User: The site on this target, a bacterial carrier domain-containing protein, includes the serine that such domains typically use to hold their phosphopantetheine arm. I have the target and an 88-residue minibinder.

Target: MTQEEINQRLSQLFKTVFKQPDLEIAPEMTASDVEGWDSITHLDLITAVEGEFNIEINGFDVMGLQNVGDLEKLVARKLEE

Starting binder: NNNAEEAERARKRRIAERLLSLMADLLEEVEGGEELIRRAREKLERDPERTAAAVLDFWEEYIVPNMGELSLEEIIELILEFLEELVQ

How do they meet?

Model: Every structure and binding change here is a computed prediction, with no measurement to confirm it. The binder's first helix runs across the target's I40, L43, G59, F60 and V62, with salt bridges to D44 and E50. Its third and fourth helices reach the target's M63, and the third also meets that serine, S39.

User: I'm worried L22E in the binder might wreck binding. Should I be?

Model: Yes, binding is predicted to worsen sharply. Binder L22 rests against the target's G59 and V62, and with glutamate there is no reliable bound model. Burying a charge on this nonpolar patch is probably costly. The starting design remains the parent sequence.

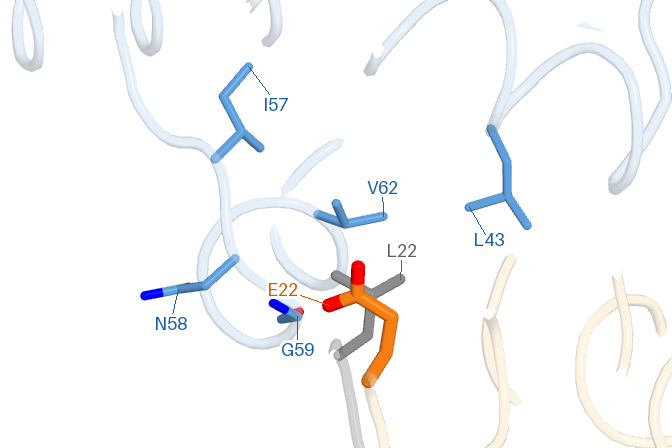
L22E near target L43, I57, N58, G59 and V62, with the old side chain gray, the new one orange and target residues blue. The close-ups each come from a single predicted structure, whose polar contacts are dashed; the text goes by what most predictions agree on, which may be fewer bonds.

User: Does D25L with E60A impair binding?

Model: Yes, predicted binding is severely impaired. Binder D25 lies against the target's N58 and hydrogen-bonds to its G59 backbone, while binder E60 hydrogen-bonds to target S39. Neither new side chain can form such bonds, and no convincing complex emerges. Either loss could be responsible, and both mutations are dropped.

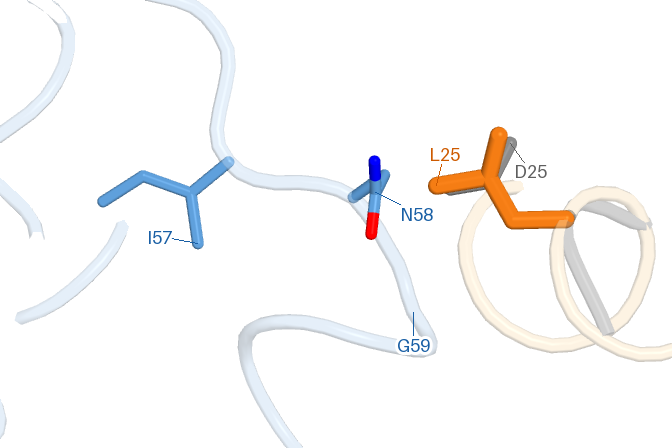
D25L, laid onto the parent's pose, near target I57, N58 and G59.

User: What is the expected binding outcome of R11E?

Model: Probably unchanged binding. Binder R11 forms a salt bridge with target D44, whereas glutamate makes no lasting contact. The bridge apparently contributes little, and the parent sequence stays.

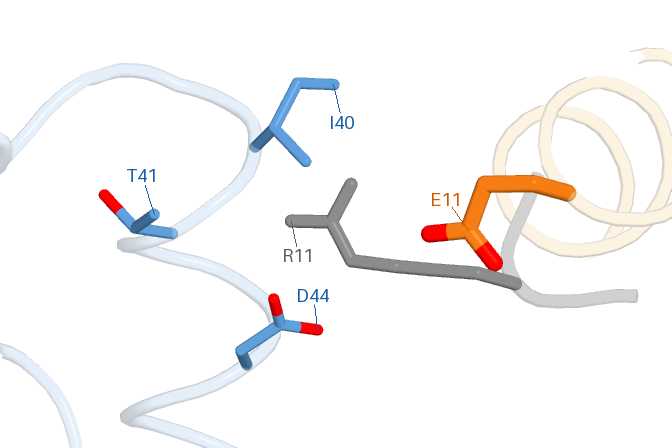
R11E near target I40, T41 and D44.

User: Should I worry about R11H?

Model: No, it should greatly enhance binding, according to the prediction. Histidine trades the salt bridge for a hydrogen bond to target D44, and binder I15 gains contact with target L43. The shorter side chain may let the helix settle more snugly. This candidate becomes the parent sequence.

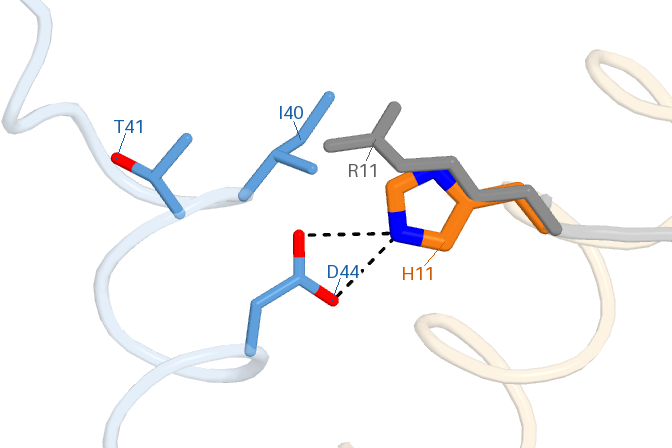
R11H near target I40, T41 and D44.

User: Does L22E combined with L72I impair binding?

Model: Yes, predicted binding falls steeply. In the parent, binder L22 covers target G59 and V62, and binder L72 touches target F60. The candidate has no dependable pose and is discarded. L22E does similar damage alone, so this says little about L72I.

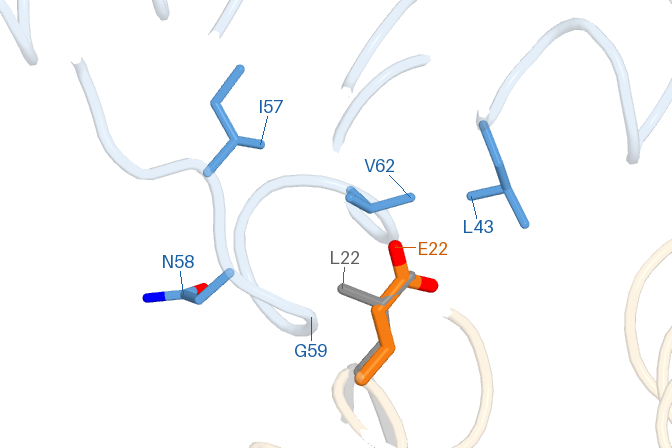
L22E near target L43, I57, N58, G59 and V62.

User: What is expected from I15E, L19Q, L56Y and E60Y together?

Model: Probably much weaker binding. The binder's I15, L19 and L56 cover the target's I40 and L43 between them, while binder E60 only grazes S39. No trustworthy complex is modelled, so none of these mutations is kept. Placing polar groups against that greasy surface is a plausible cause, though no mutation can be singled out.

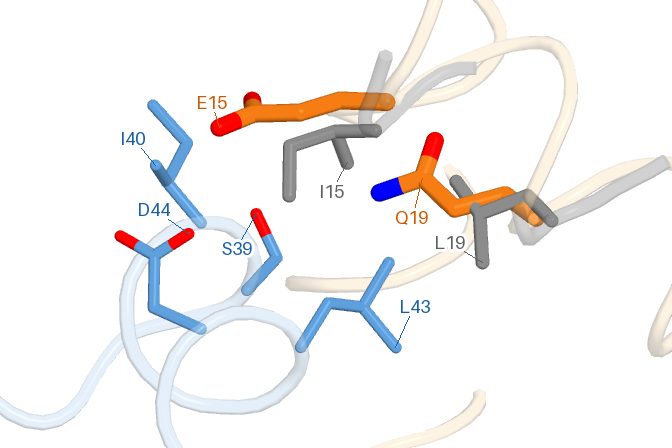
I15E and L19Q near target S39, I40, L43 and D44.

User: Might I15V with L22F wreck binding?

Model: No, predicted binding improves. Valine keeps isoleucine's contacts with target I40 and L43. Phenylalanine keeps leucine's with target G59 and V62 and extends to L43 and N58. Binder R18 also gains target L43, and binder D25 trades target N58 for F60. Glycine has no side chain, so G59 plausibly leaves room for a ring, but the credit belongs to the pair. Both enter the parent sequence.

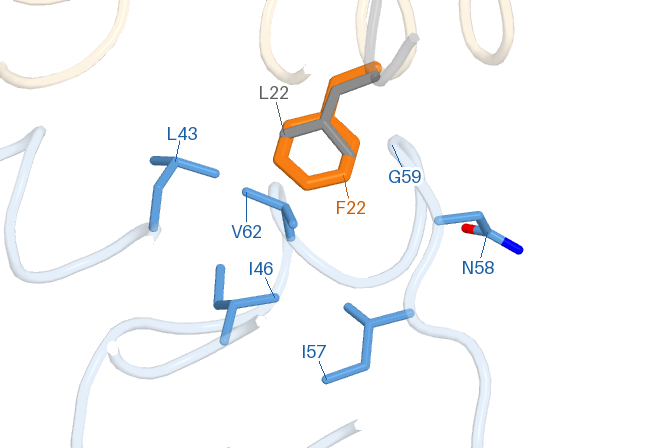
L22F near target L43, I46, I57, N58, G59 and V62.

User: Does the set H11Y, K12W, R18K and E60S impair binding?

Model: Yes, heavily, in the prediction. Tyrosine still hydrogen-bonds to target D44, and both new rings touch target I40, as binder K12 does. Lysine keeps binder R18's salt bridge to target E50, but loses its contact with L43 and its hydrogen bond to the I57 backbone. Serine gives up the bond to target S39, and binder V15 leaves target L43. Arginine may offer more than charge here, though any of these changes could matter. The parent sequence stands.

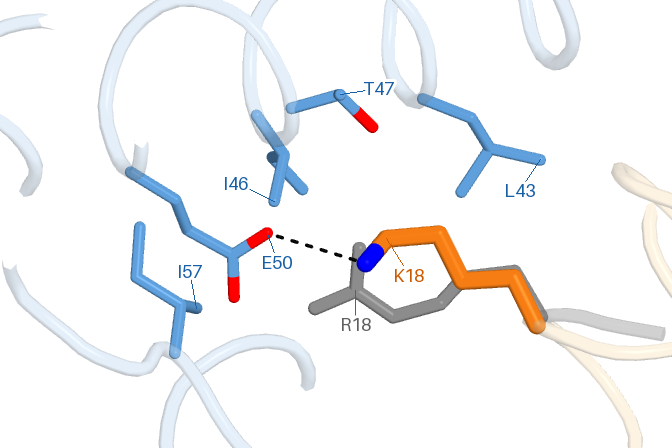
R18K near target L43, I46, T47, E50 and I57.

User: What is the expected outcome of L26M, T51V, W59F and N66R?

Model: Probably diminished binding. Methionine touches target G59, F60 and M63 just as leucine does, and binder positions 51 and 66 stay out of contact. Binder F59 sits against target S39, H42 and M63, where tryptophan only skims the surface. Binder D25 loses target F60, but other contacts appear, so the decline has no clear explanation. The candidate is set aside.

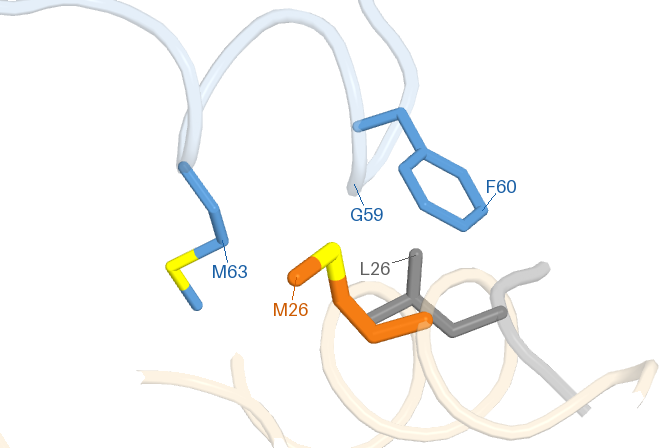
L26M near target G59, F60 and M63.

User: Is E49V anything to worry about?

Model: No, the prediction leaves binding about the same. Neither glutamate nor valine at this third-helix position holds onto the target, and the mutation is not carried forward.

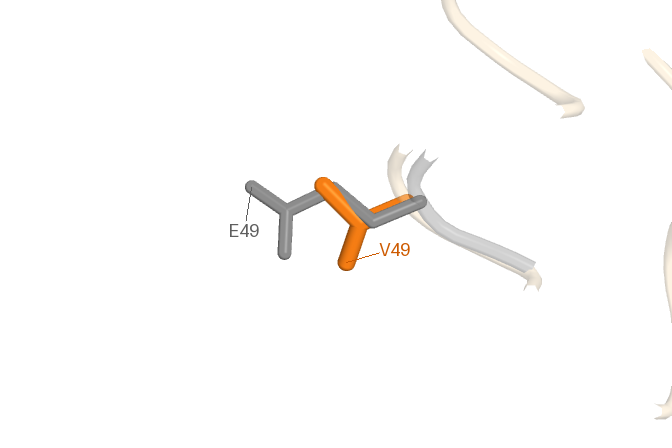
E49V, with no target residue close enough to be drawn.

User: Does L19I impair binding?

Model: Yes, predicted binding weakens. Binder L19 leans on target L43, and isoleucine loses that contact. It is equally greasy but branches nearer the backbone, which probably gives it the wrong shape to reach. Leucine stays.

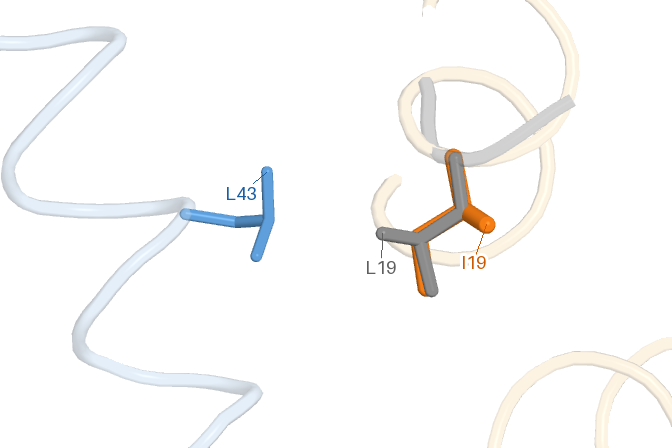
L19I near target L43.

User: What should I expect from K12F, E60K, I63W and V64S?

Model: Probably poorer binding. Binder position 63 moves from target M63 to A31, D38, S39 and H42, and binder W59 adds contacts. However, lysine loses the hydrogen bond to target S39, phenylalanine only brushes target I40, and binder S64 has no steady partner. Binder R18 also leaves target L43. The new contacts apparently fail to offset the losses, so the parent sequence is retained.

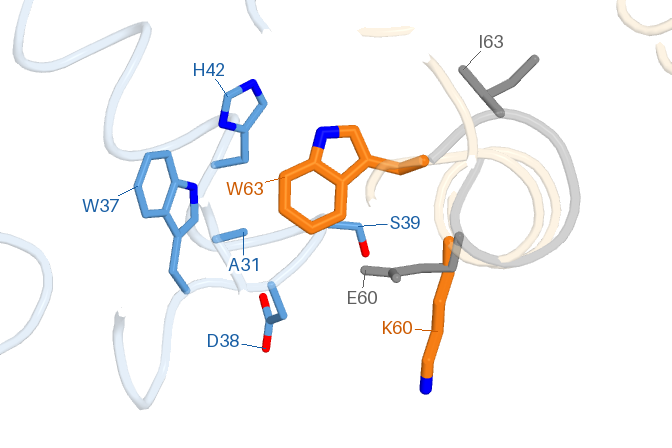
I63W and E60K, with the parent laid onto the new pose, near target A31, W37, D38, S39 and H42.

User: I'm worried L26Y might wreck binding. Should I be?

Model: Yes, the predicted drop is large. Tyrosine meets the same target residues as leucine, G59, F60 and M63, but binder L72 loses its hold on target F60. The bulky ring may crowd this corner. It is not adopted.

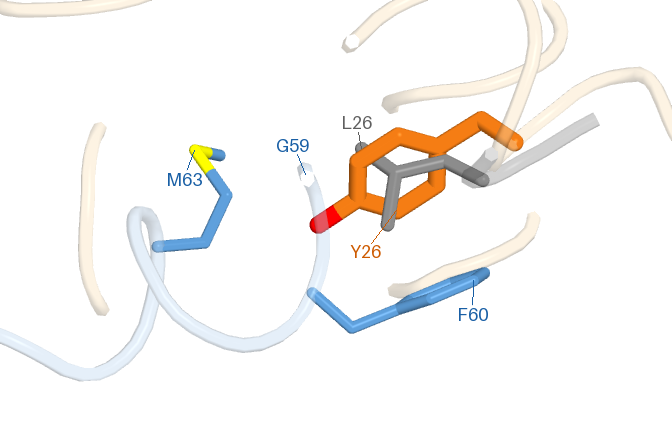
L26Y near target G59, F60 and M63.

User: Does L26I impair binding?

Model: Yes, modelled binding declines, though less than with tyrosine. Isoleucine also keeps target G59, F60 and M63, while binder D25 slips off target F60. It matches leucine in size, so shape seems to matter as well. The parent sequence is unchanged.

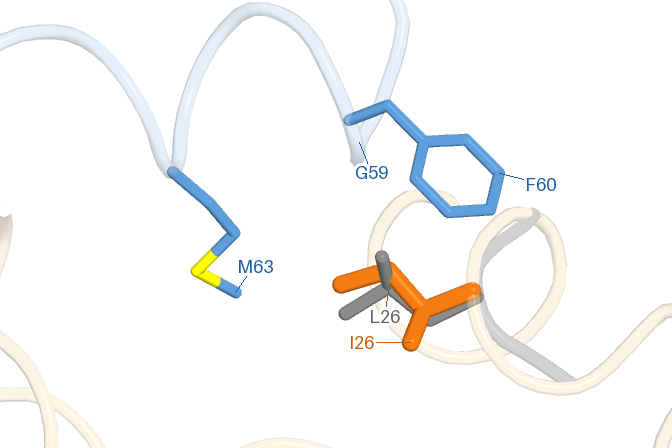
L26I near target G59, F60 and M63.

User: What is the expected outcome of A24G, L26V, E28A and E60D?

Model: Probably improved binding. Binder positions 24 and 28 have no steady contact before or after. Valine keeps target F60 and M63 but releases G59. Aspartate keeps the hydrogen bond to target S39 and adds one to its backbone, despite lying near the like-charged D38. Binder L56 gains target S39 and I40, and binder W59 gains H42, although binder I63 and M67 leave target M63 and binder D25 leaves F60. A closer fit around the serine may explain the gain, but no mutation is isolated. All four join the parent sequence.

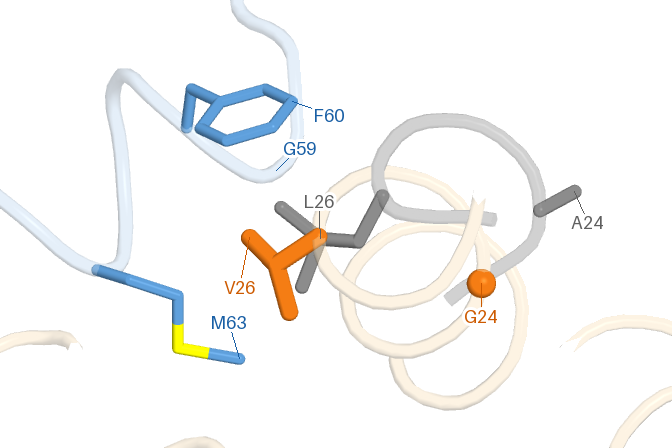
L26V and A24G near target G59, F60 and M63.

User: Could M67L with G68A wreck binding?

Model: No, predicted binding hardly moves. Binder position 67 swaps target T30, W37 and Q66 for M63. Alanine touches target T30 and forms a backbone hydrogen bond to Q66, which glycine only grazes, while binder V64 loses target W37 and D38. The gains and losses seem to cancel, and the parent sequence stays.

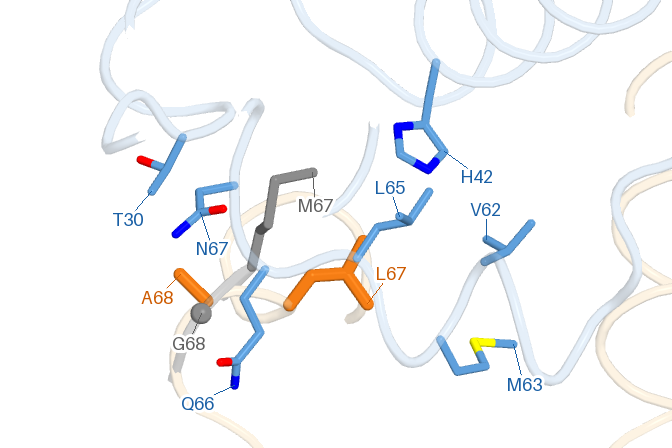
M67L and G68A near target T30, H42, V62, M63, L65, Q66 and N67.

User: Which design is best overall?

Model: The one carrying R11H, I15V, L22F, A24G, L26V, E28A and E60D. It is predicted to bind far better than the start, with a confidently modelled interface.

Final binder: NNNAEEAERAHKRRVAERLLSFMGDVLAEVEGGEELIRRAREKLERDPERTAAAVLDFWDEYIVPNMGELSLEEIIELILEFLEELVQ

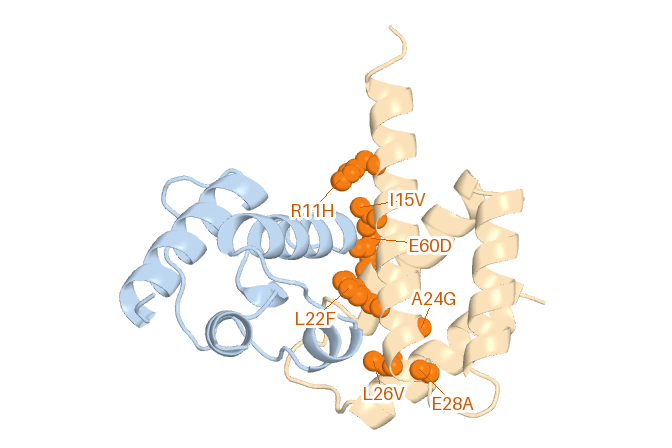
The whole final complex, with the target pale blue, the binder pale orange and side chains that differ from the start as orange spheres.

User: So what does this target want from a binder?

Model: The predictions favor a nonpolar core along the binder's first helix: V15 and L19 over target I40 and L43, F22 over target G59 and V62, and a compact residue at 26 against target F60 and M63. Binder L56, W59, L72 and I75 extend that cover.

Around it, they favor hydrogen bonds. The clearest single gain is binder H11, facing target D44. The best design also pairs binder R18 with target E50 and the I57 backbone, binder D25 with the target's G59 backbone, and binder D60 with target S39, though none of these is varied alone.

They disfavor glutamate at binder position 22, isoleucine at 19, and tyrosine or isoleucine at 26. Less certainly, they argue against polar residues at 15 and 19 and against giving up the hydrogen bonds at 18, 25 and 60.